Designing a nanobody against a BrnT family toxin

The target is a bacterial toxin of the BrnT family, and its sequence here may cover just one domain. The binder is a nanobody of 126 residues.

Target sequence: MEIRFLYQGQHFIWNAEKAATNLLKHGISCQTACEIFFDPFVRLTEADDSGEKRAAALGLAEDWSLLFVVHLLREEDSIRIISARQATSHERKAYEEGE

Starting nanobody: EVQLVESGGGLVQPGGSLRLSCAASGFSISSHLMSWVRQAPGKGLEWIGRINVFAITNYNPSLKSLVTISRDNSKNTLYLQMNSLRAEDTATYYCARASRGSRPGSRGDDVDYDYWGQGTTVTVSS

Predicted structure:
């Protein structure tokens, strides 16, 4: 089932079943994952490419957790959330050093 | 070499509108947090707003209804649309690139900037 979510003027979409699995596995809801796109210093990187043009965003949620969010950019101004997890210590170092 | 060049300033009547441009070279504007900042004569710097790598914008709350920031990645150019201009909007307007490693805040006024344009002057006068 597809969920459509409007957060601060940006449209987000995700699969409800995958979001529930992600929440159980990582403790992170897709609603929380959306927050990192509003981090002024959010970073865009490449994610593992499993046949779709996926990208990763590395950024701070409102509670200051640093999250790694796999997503797809859509031409219709929607962002599809695929998965979300806490950043590794390596990713946090890269984020904090501006690399 | 990184350069930022503002243009589009000039004389405008109260209530008028103006769009400023910031042409960037030496880097991609889509890779950095970019801001618009202004300085009225005899005053300090005032942050207007910013746009992040996902083109998500944040604005100074006192200016939010009057300004819109956008960009055109194919032209490597940042824009500031200003509407309903008032005499107090008379200022030099700068675009600036945030240095990486700056910590996020609720506003852009605590962000370190490593490159600034020369500014473009807007005068709002009848």
């Amino acid at each position: 089932m597809e969920i459509r979510f409007l957060y601060q003027g940006q449209h987000f979409i995700w699969n409800a079943e995958k979001a529930a699995t992600n929440l159980l596995k990582h403790g992170i809801s897709c609603q929380t994952a959306c927050e990192i796109f509003f981090d002024p210093f959010v970073r865009l990187t490449e994610a593992d490419d499993s046949g779709e043009k996926r990208a990763a965003a590395l950024g701070l949620a409102e509670d200051w957790s640093l999250l790694f969010v796999v997503h797809l950019l859509r031409e219709e101004d929607s962002i599809r959330i695929i998965s979300a997890r806490q950043a590794t210590s390596h990713e946090r170092k890269a984020y904090e050093e501006g690399e | 070499e990184v350069q930022l060049v503002e243009s589009g300033g000039g004389l405008v009547q109260p209530g008028g509108s103006l769009r400023l441009s910031c042409a960037a070279s030496g880097f991609s504007i889509s890779s950095h947090l970019m801001s618009w900042v202004r300085q009225a004569p005899g005053k300090g710097l005032e942050w207007i707003g910013r746009i992040n790598v996902f083109a998500i914008t944040n604005y100074n709350p006192s200016l939010k209804s009057l300004v819109t920031i956008s960009r055109d990645n194919s032209k490597n150019t940042l824009y500031l649309q200003m509407n309903s201009l008032r005499a107090e909007d008379t200022a030099t307007y700068y675009c600036a690139r945030a240095s990486r490693g700056s910590r996020p805040g609720s506003r852009g006024d605590d962000v370190d900037y490593d490159y600034w344009g020369q500014g473009t002057t807007v005068t709002v006068s009848s």

The site centers on a target loop containing Asp39, Pro40, Phe41 and Val42, with the helix residues Phe37 and Phe38 beside it. The nanobody meets this largely hydrophobic surface with all three of its binding loops, CDR1, CDR2 and CDR3. Numbering is sequential along each chain and follows no antibody scheme.

All structures and binding outcomes here are computed, and none is measured. Each mutant is built from and compared with the reference, meaning the best design so far, initially the starting nanobody.

1. Asn52→Ile and Val53→Tyr change neighboring CDR2 residues. Asn52 hydrogen-bonds to the backbone of target Phe37 and Asp39 and rests on Pro40, while binder Val53 contacts target Val42. The predicted binding call for the pair is essentially no change, so the reference stays. The nanobody adopts a different pose, with Ile52 on target Leu44. Its Tyr53 lies against target Phe37, Leu44, His71, Leu73 and Ile79 and hydrogen-bonds to His71. These new contacts may offset the lost backbone bonds.

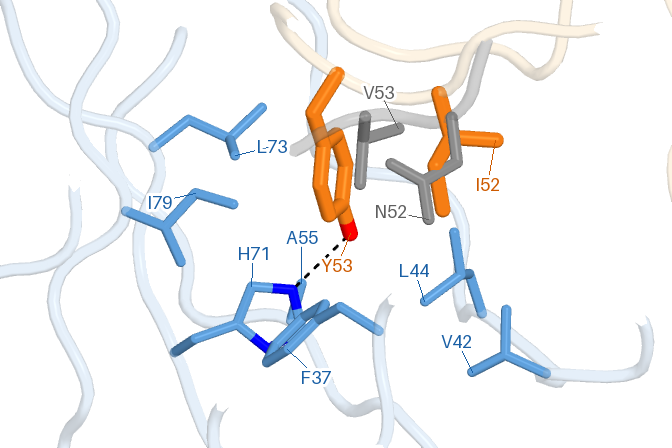
Asn52→Ile and Val53→Tyr near target Phe37, Leu44 and His71, with the old binder laid onto the new pose, old side chains gray, new ones orange and target residues blue. Here and below, any dashes link polar atoms that lie close in one sampled model; the discussion ignores those that don't recur across predictions.

2. Asn52→Gly comes with Gly101→Ala in CDR3. Asn52 supplies those backbone bonds, whereas Gly101 only grazes target Glu96 and Gly98. Relative to the reference, the pair is predicted to make a poorer binder. Gly52 has no stable contact, and Ala101 remains peripheral. Binder Val53 also loses target Val42, and binder Ala98 loses target Phe41. The missing asparagine is a plausible cause, though this mutant cannot separate the changes.

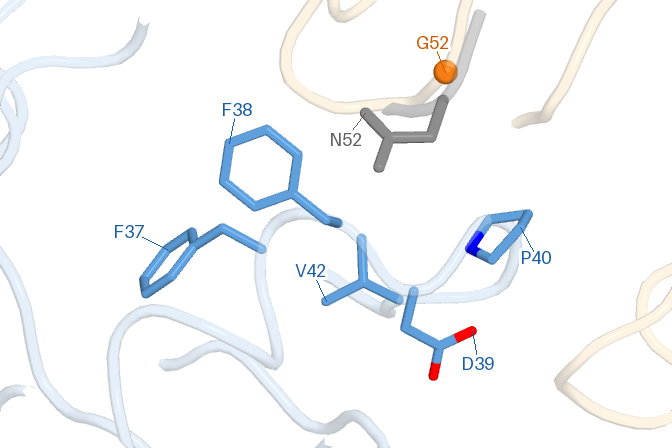
Asn52→Gly beside target Phe37, Asp39 and Pro40.

3. Ala98→Trp and Pro104→Trp put large rings into CDR3. Both original residues contact target Phe41, and the proline also touches Pro40. In the model, the pair seems to disfavor complex formation. Trp98 still meets target Phe41 and Trp104 reaches target Leu60, Tyr95 and Glu96, but binder Val111 loses its contact with Phe41. The added bulk may disturb how CDR3 fits around that ring.

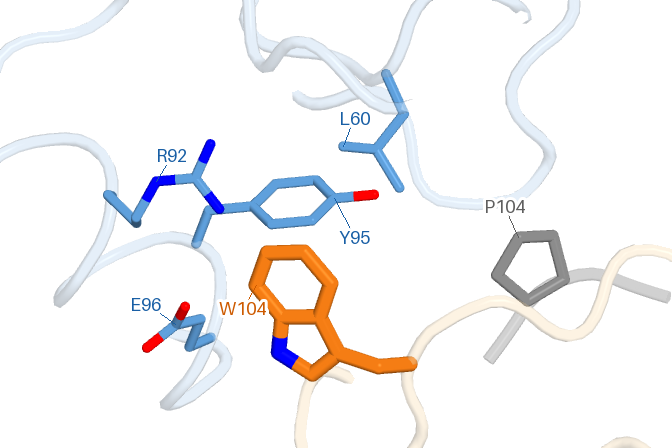
Pro104→Trp near target Leu60, Tyr95 and Glu96, with the old binder laid onto the new pose.

4. Asn52→Thr replaces the amide bonded to the target backbone with a shorter, branched side chain bearing a hydroxyl. The computed call is a large loss. The pose shifts and Thr52 merely brushes target Phe37. Binder Ile56 gains target Gln10, but binder Leu33 and Val111 lose target Phe41, and binder Arg50 loses target Pro40. Being polar is apparently insufficient without asparagine's reach and geometry.

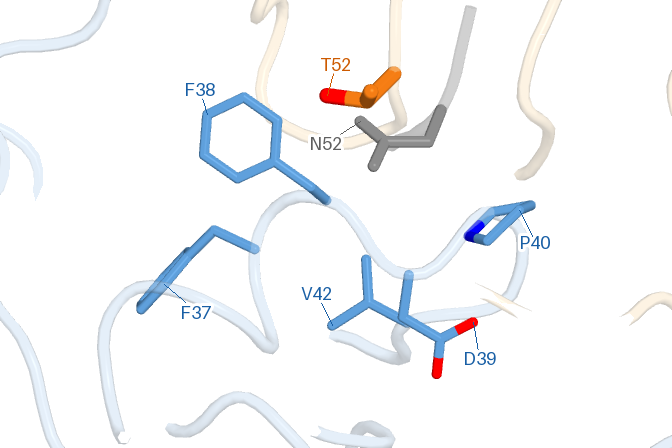
Asn52→Thr beside target Phe37, Asp39 and Pro40.

5. Leu33→Trp in CDR1 accompanies Ser102→Asn in CDR3. The leucine sits against target Pro40 and Phe41, and the serine against Phe41. Together the changes are predicted to make a much poorer binder. The model cannot place the nanobody reliably, so no new contacts can be read. Tryptophan may crowd the target loop, but either change could be responsible.

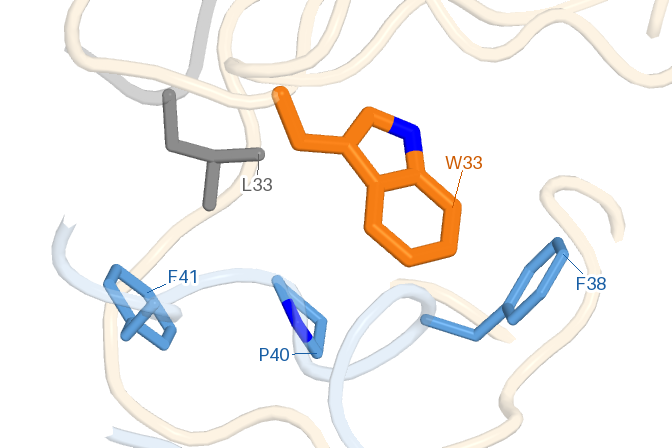
Leu33→Trp beside target Phe38, Pro40 and Phe41.

6. Asn52→His puts an imidazole ring where the amide meets the backbone of target Phe37 and Asp39. Relative to the reference, it seems to strongly disfavor complex formation in the prediction. No dependable pose emerges. Histidine can form hydrogen bonds, but its larger, rigid ring probably cannot present them in the same places.

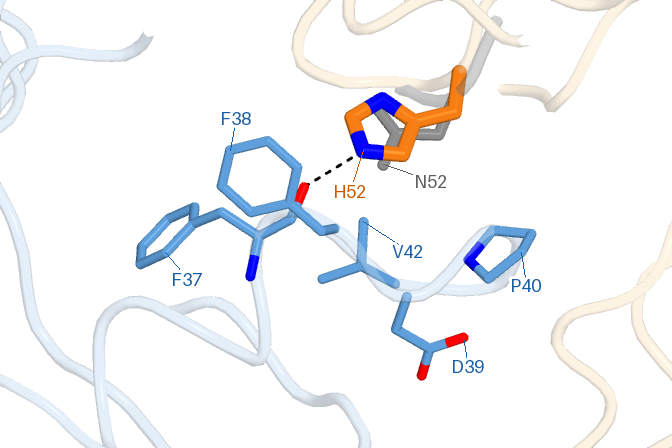
Asn52→His beside target Phe37, Asp39 and Pro40.

7. Leu33→Phe makes the binder's contact with target Pro40 and Phe41 aromatic. The predicted call is a large loss, and the docking becomes uncertain. Both side chains are hydrophobic, which suggests that size and shape matter here: a flat ring may not fit where leucine's branched tip does.

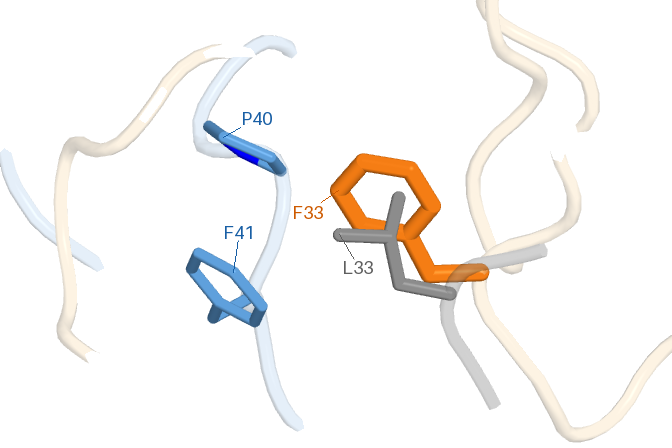
Leu33→Phe beside target Pro40 and Phe41.

8. Asn52→Gly, now alone, removes the side chain that bonds to the target backbone and rests on Pro40. The nanobody is predicted to be a much poorer binder, with no trustworthy pose. Lost hydrogen bonds and a more flexible CDR2 are likely reasons. The milder loss in mutant 2 hints that binder Ala101 compensates somewhat, though the contacts do not show how.

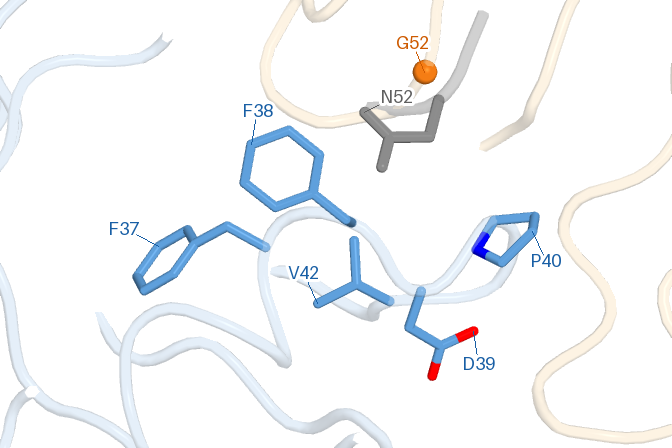
Asn52→Gly beside target Phe37, Asp39, Pro40 and Val42.

9. Val111→Ile adds one carbon to a CDR3 side chain that contacts target Phe41. In the model, this seems to favor complex formation, and the mutant becomes the reference. Ile111 meets the same ring. Its extra reach probably fills the space more snugly while preserving valine's branched, hydrophobic character.

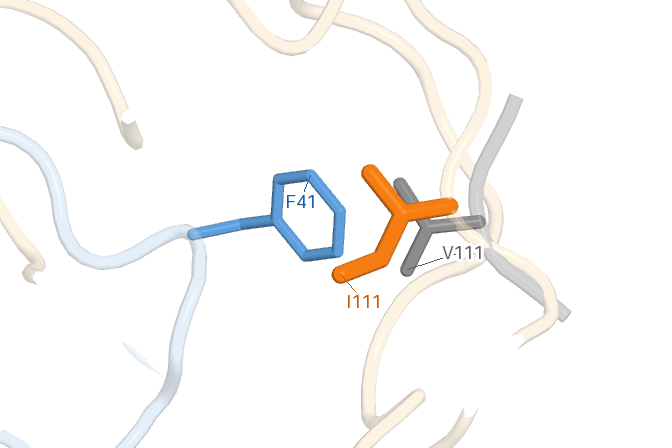
Val111→Ile beside target Phe41.

10. Asn52→Ser shortens a residue that, in the new reference, touches target Val42 as well as Pro40 and keeps its backbone bonds. The computed call is a large loss. The nanobody has no well-defined placement. As with threonine, a hydroxyl on a short side chain seems unable to stand in for the amide.

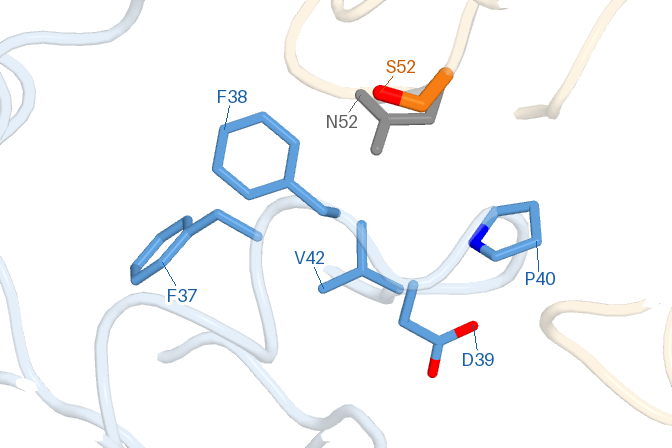
Asn52→Ser beside target Phe37, Asp39, Pro40 and Val42.

11. Ala98→Gly removes a CDR3 methyl group that now only skims target Phe41. The change is predicted to make a better binder and is carried forward with Ile111. The glycine itself hardly touches Phe41, and binder Asn52 loses target Val42. Binder Arg100, however, leaves target Gly98 and the similarly charged Arg43, settles against Phe41 and Tyr95, and hydrogen-bonds to the Tyr95 backbone. Glycine may give CDR3 the room or flexibility to seat that arginine better.

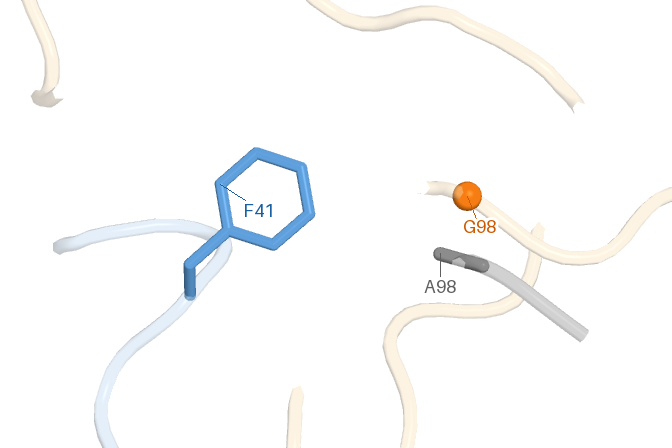
Binder Ala98→Gly beside target Phe41.

12. Ser99→Asp adds a negative charge to CDR3 at a position in only glancing contact with target Phe41. It seems to leave predicted complex formation unaffected and is not kept. Asp99 touches the ring just as lightly, so its charge probably has little to interact with on the target.

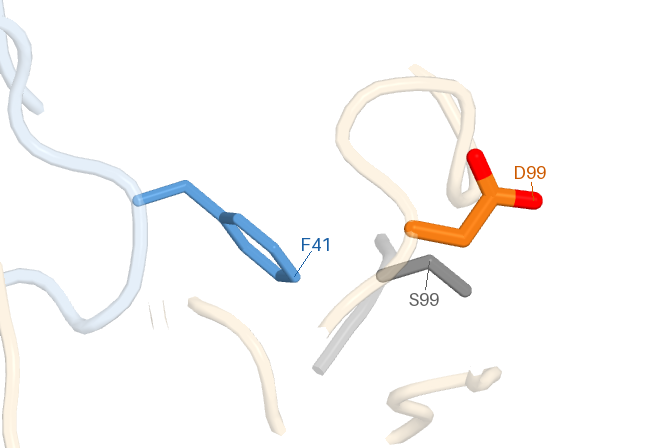
Binder Ser99→Asp beside target Phe41.

13. Asp109→Ile makes a CDR3 residue with no consistent target contact hydrophobic. The modelled call is no appreciable change, and the reference stands. Ile109 finds no partner either. Binder Arg100 regains target Gly98 but loses its bond to Tyr95, binder Ser102 gains target Phe41, and binder Ile111 loses target Pro40. These exchanges may roughly cancel.

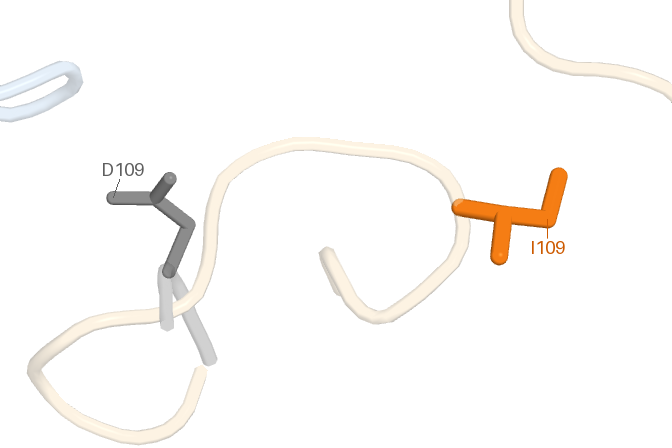
Asp109→Ile, with the old binder laid onto the new pose and no target residue near enough to draw.

14. Leu33→Ile is paired with Ser106→Pro in CDR3. The leucine lies against target Pro40 and Phe41, while the serine just brushes Pro40. The pair is predicted to make a much poorer binder, and no reliable pose results. Moving the branch closer to the backbone could spoil the fit at position 33, or proline could distort CDR3. The two effects cannot be separated here.

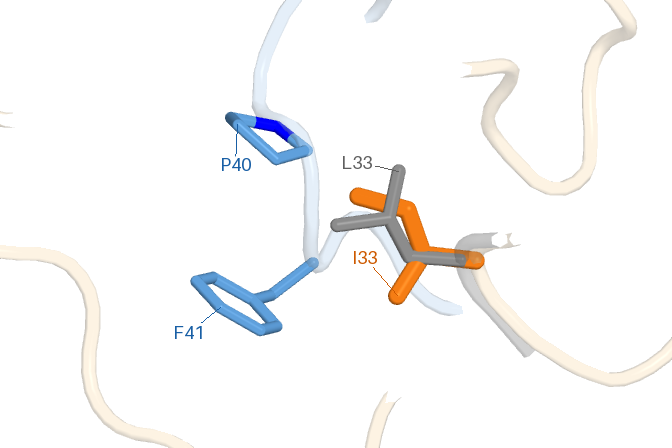
Leu33→Ile beside target Pro40 and Phe41.

15. Phe54→Val in CDR2 comes with Ser106→Ala. The phenylalanine spans target Phe37, Val42, Leu44, Ala57 and His71, and the serine grazes Pro40. In the prediction, the pair seems to favor complex formation, and both changes join the reference. Val54 keeps target Phe37, Val42 and Leu44, while Ala106 lightly touches target Asp39, Pro40, Phe41 and Leu60. Binder Asn52 regains target Val42. Smaller side chains may let the loops settle closer, but neither change can take the credit alone.

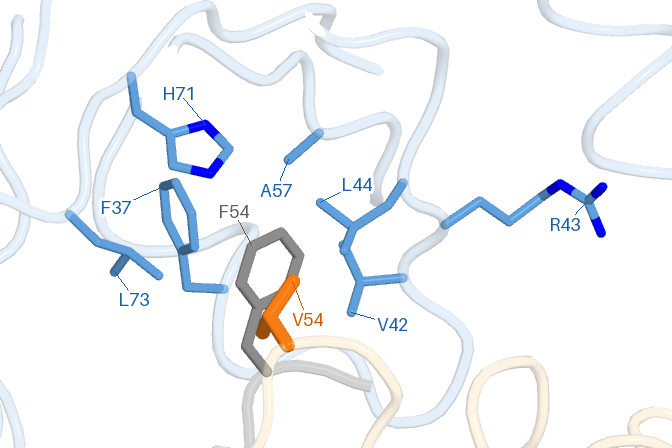
Phe54→Val near target Phe37, Val42, Leu44, Ala57 and His71.

16. Arg100→Leu replaces a CDR3 residue that now lies against target Phe41, Tyr95 and Glu96 and hydrogen-bonds to the backbone of the latter two. The predicted call is a large loss. Leu100 contacts only target Gly98. Leucine lacks arginine's length and side-chain hydrogen-bond donors, so it probably cannot bridge the target's loop and this helix.

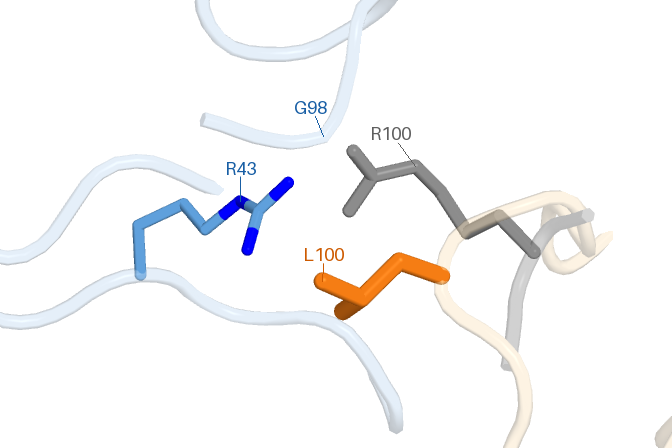
Arg100→Leu near target Arg43 and Gly98, with the old binder laid onto the new pose.

17. Leu33→Asp puts a carboxylate where the binder meets target Pro40 and Phe41. Relative to the reference, it is expected to make a much poorer binder. Asp33 keeps target Pro40 but loses Phe41, and binder Asn52 loses target Val42. Aspartate resembles leucine in outline, so the likely cost is drawing a charge out of water onto a nonpolar surface.

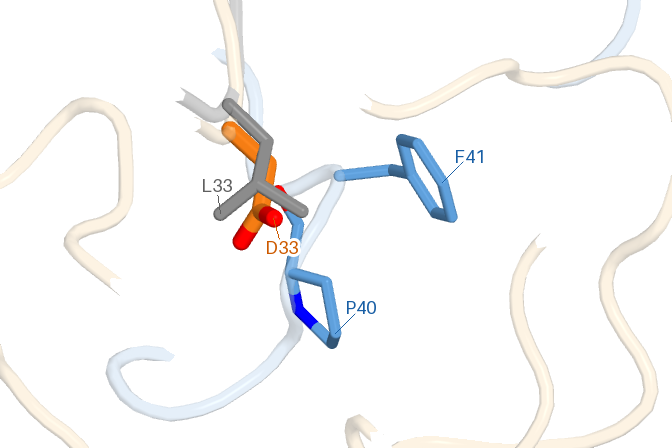
Leu33→Asp beside target Pro40 and Phe41.

The best design overall is mutant 15, which carries Phe54→Val, Ala98→Gly, Ser106→Ala and Val111→Ile. It is predicted to bind far better than the starting nanobody, and its interface is modelled with confidence.

Final nanobody: EVQLVESGGGLVQPGGSLRLSCAASGFSISSHLMSWVRQAPGKGLEWIGRINVVAITNYNPSLKSLVTISRDNSKNTLYLQMNSLRAEDTATYYCARGSRGSRPGARGDDIDYDYWGQGTTVTVSS

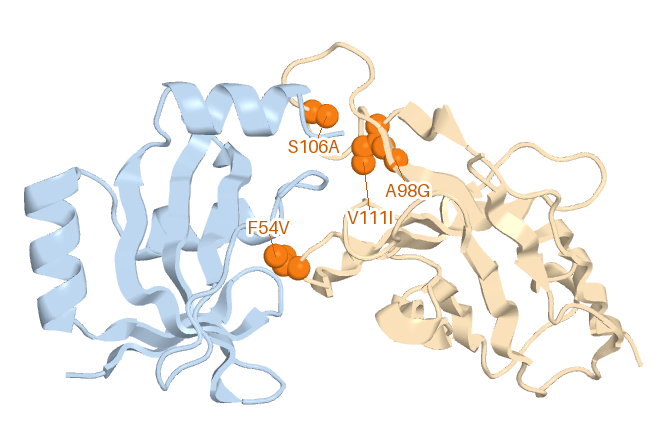
The whole final complex, with the target pale blue, the binder pale orange and side chains that differ from the start as orange spheres.

The predictions favor a binder that fits aliphatic side chains closely around target Pro40 and Phe41. On the binder, that means leucine at 33 and isoleucine rather than valine at 111, with Arg50 also resting on the target proline. Binder Val53, Val54 and Ile56 cover the adjoining hydrophobic patch of target Phe37, Phe38, Val42 and Leu44, where no aromatic ring seems necessary at 54.

They also favor two polar anchors to the target backbone. Binder Asn52 bonds to target Phe37 and Asp39, and every single change tried there is a large predicted loss. Isoleucine breaks even, but alongside binder Tyr53 and in a different pose. Binder Arg100 offers the length and donors to reach target Tyr95 and Glu96, apparently helped by glycine at binder position 98. Alanine at 106 is supported only in combination with Val54.

The predictions argue against replacing either anchor, placing a ring or a negative charge at binder position 33, and putting tryptophans at 98 and 104 together. The peripheral changes at 99 and 109 bring no computed benefit. The modelled gains come from modest refinements of fit that keep both anchors.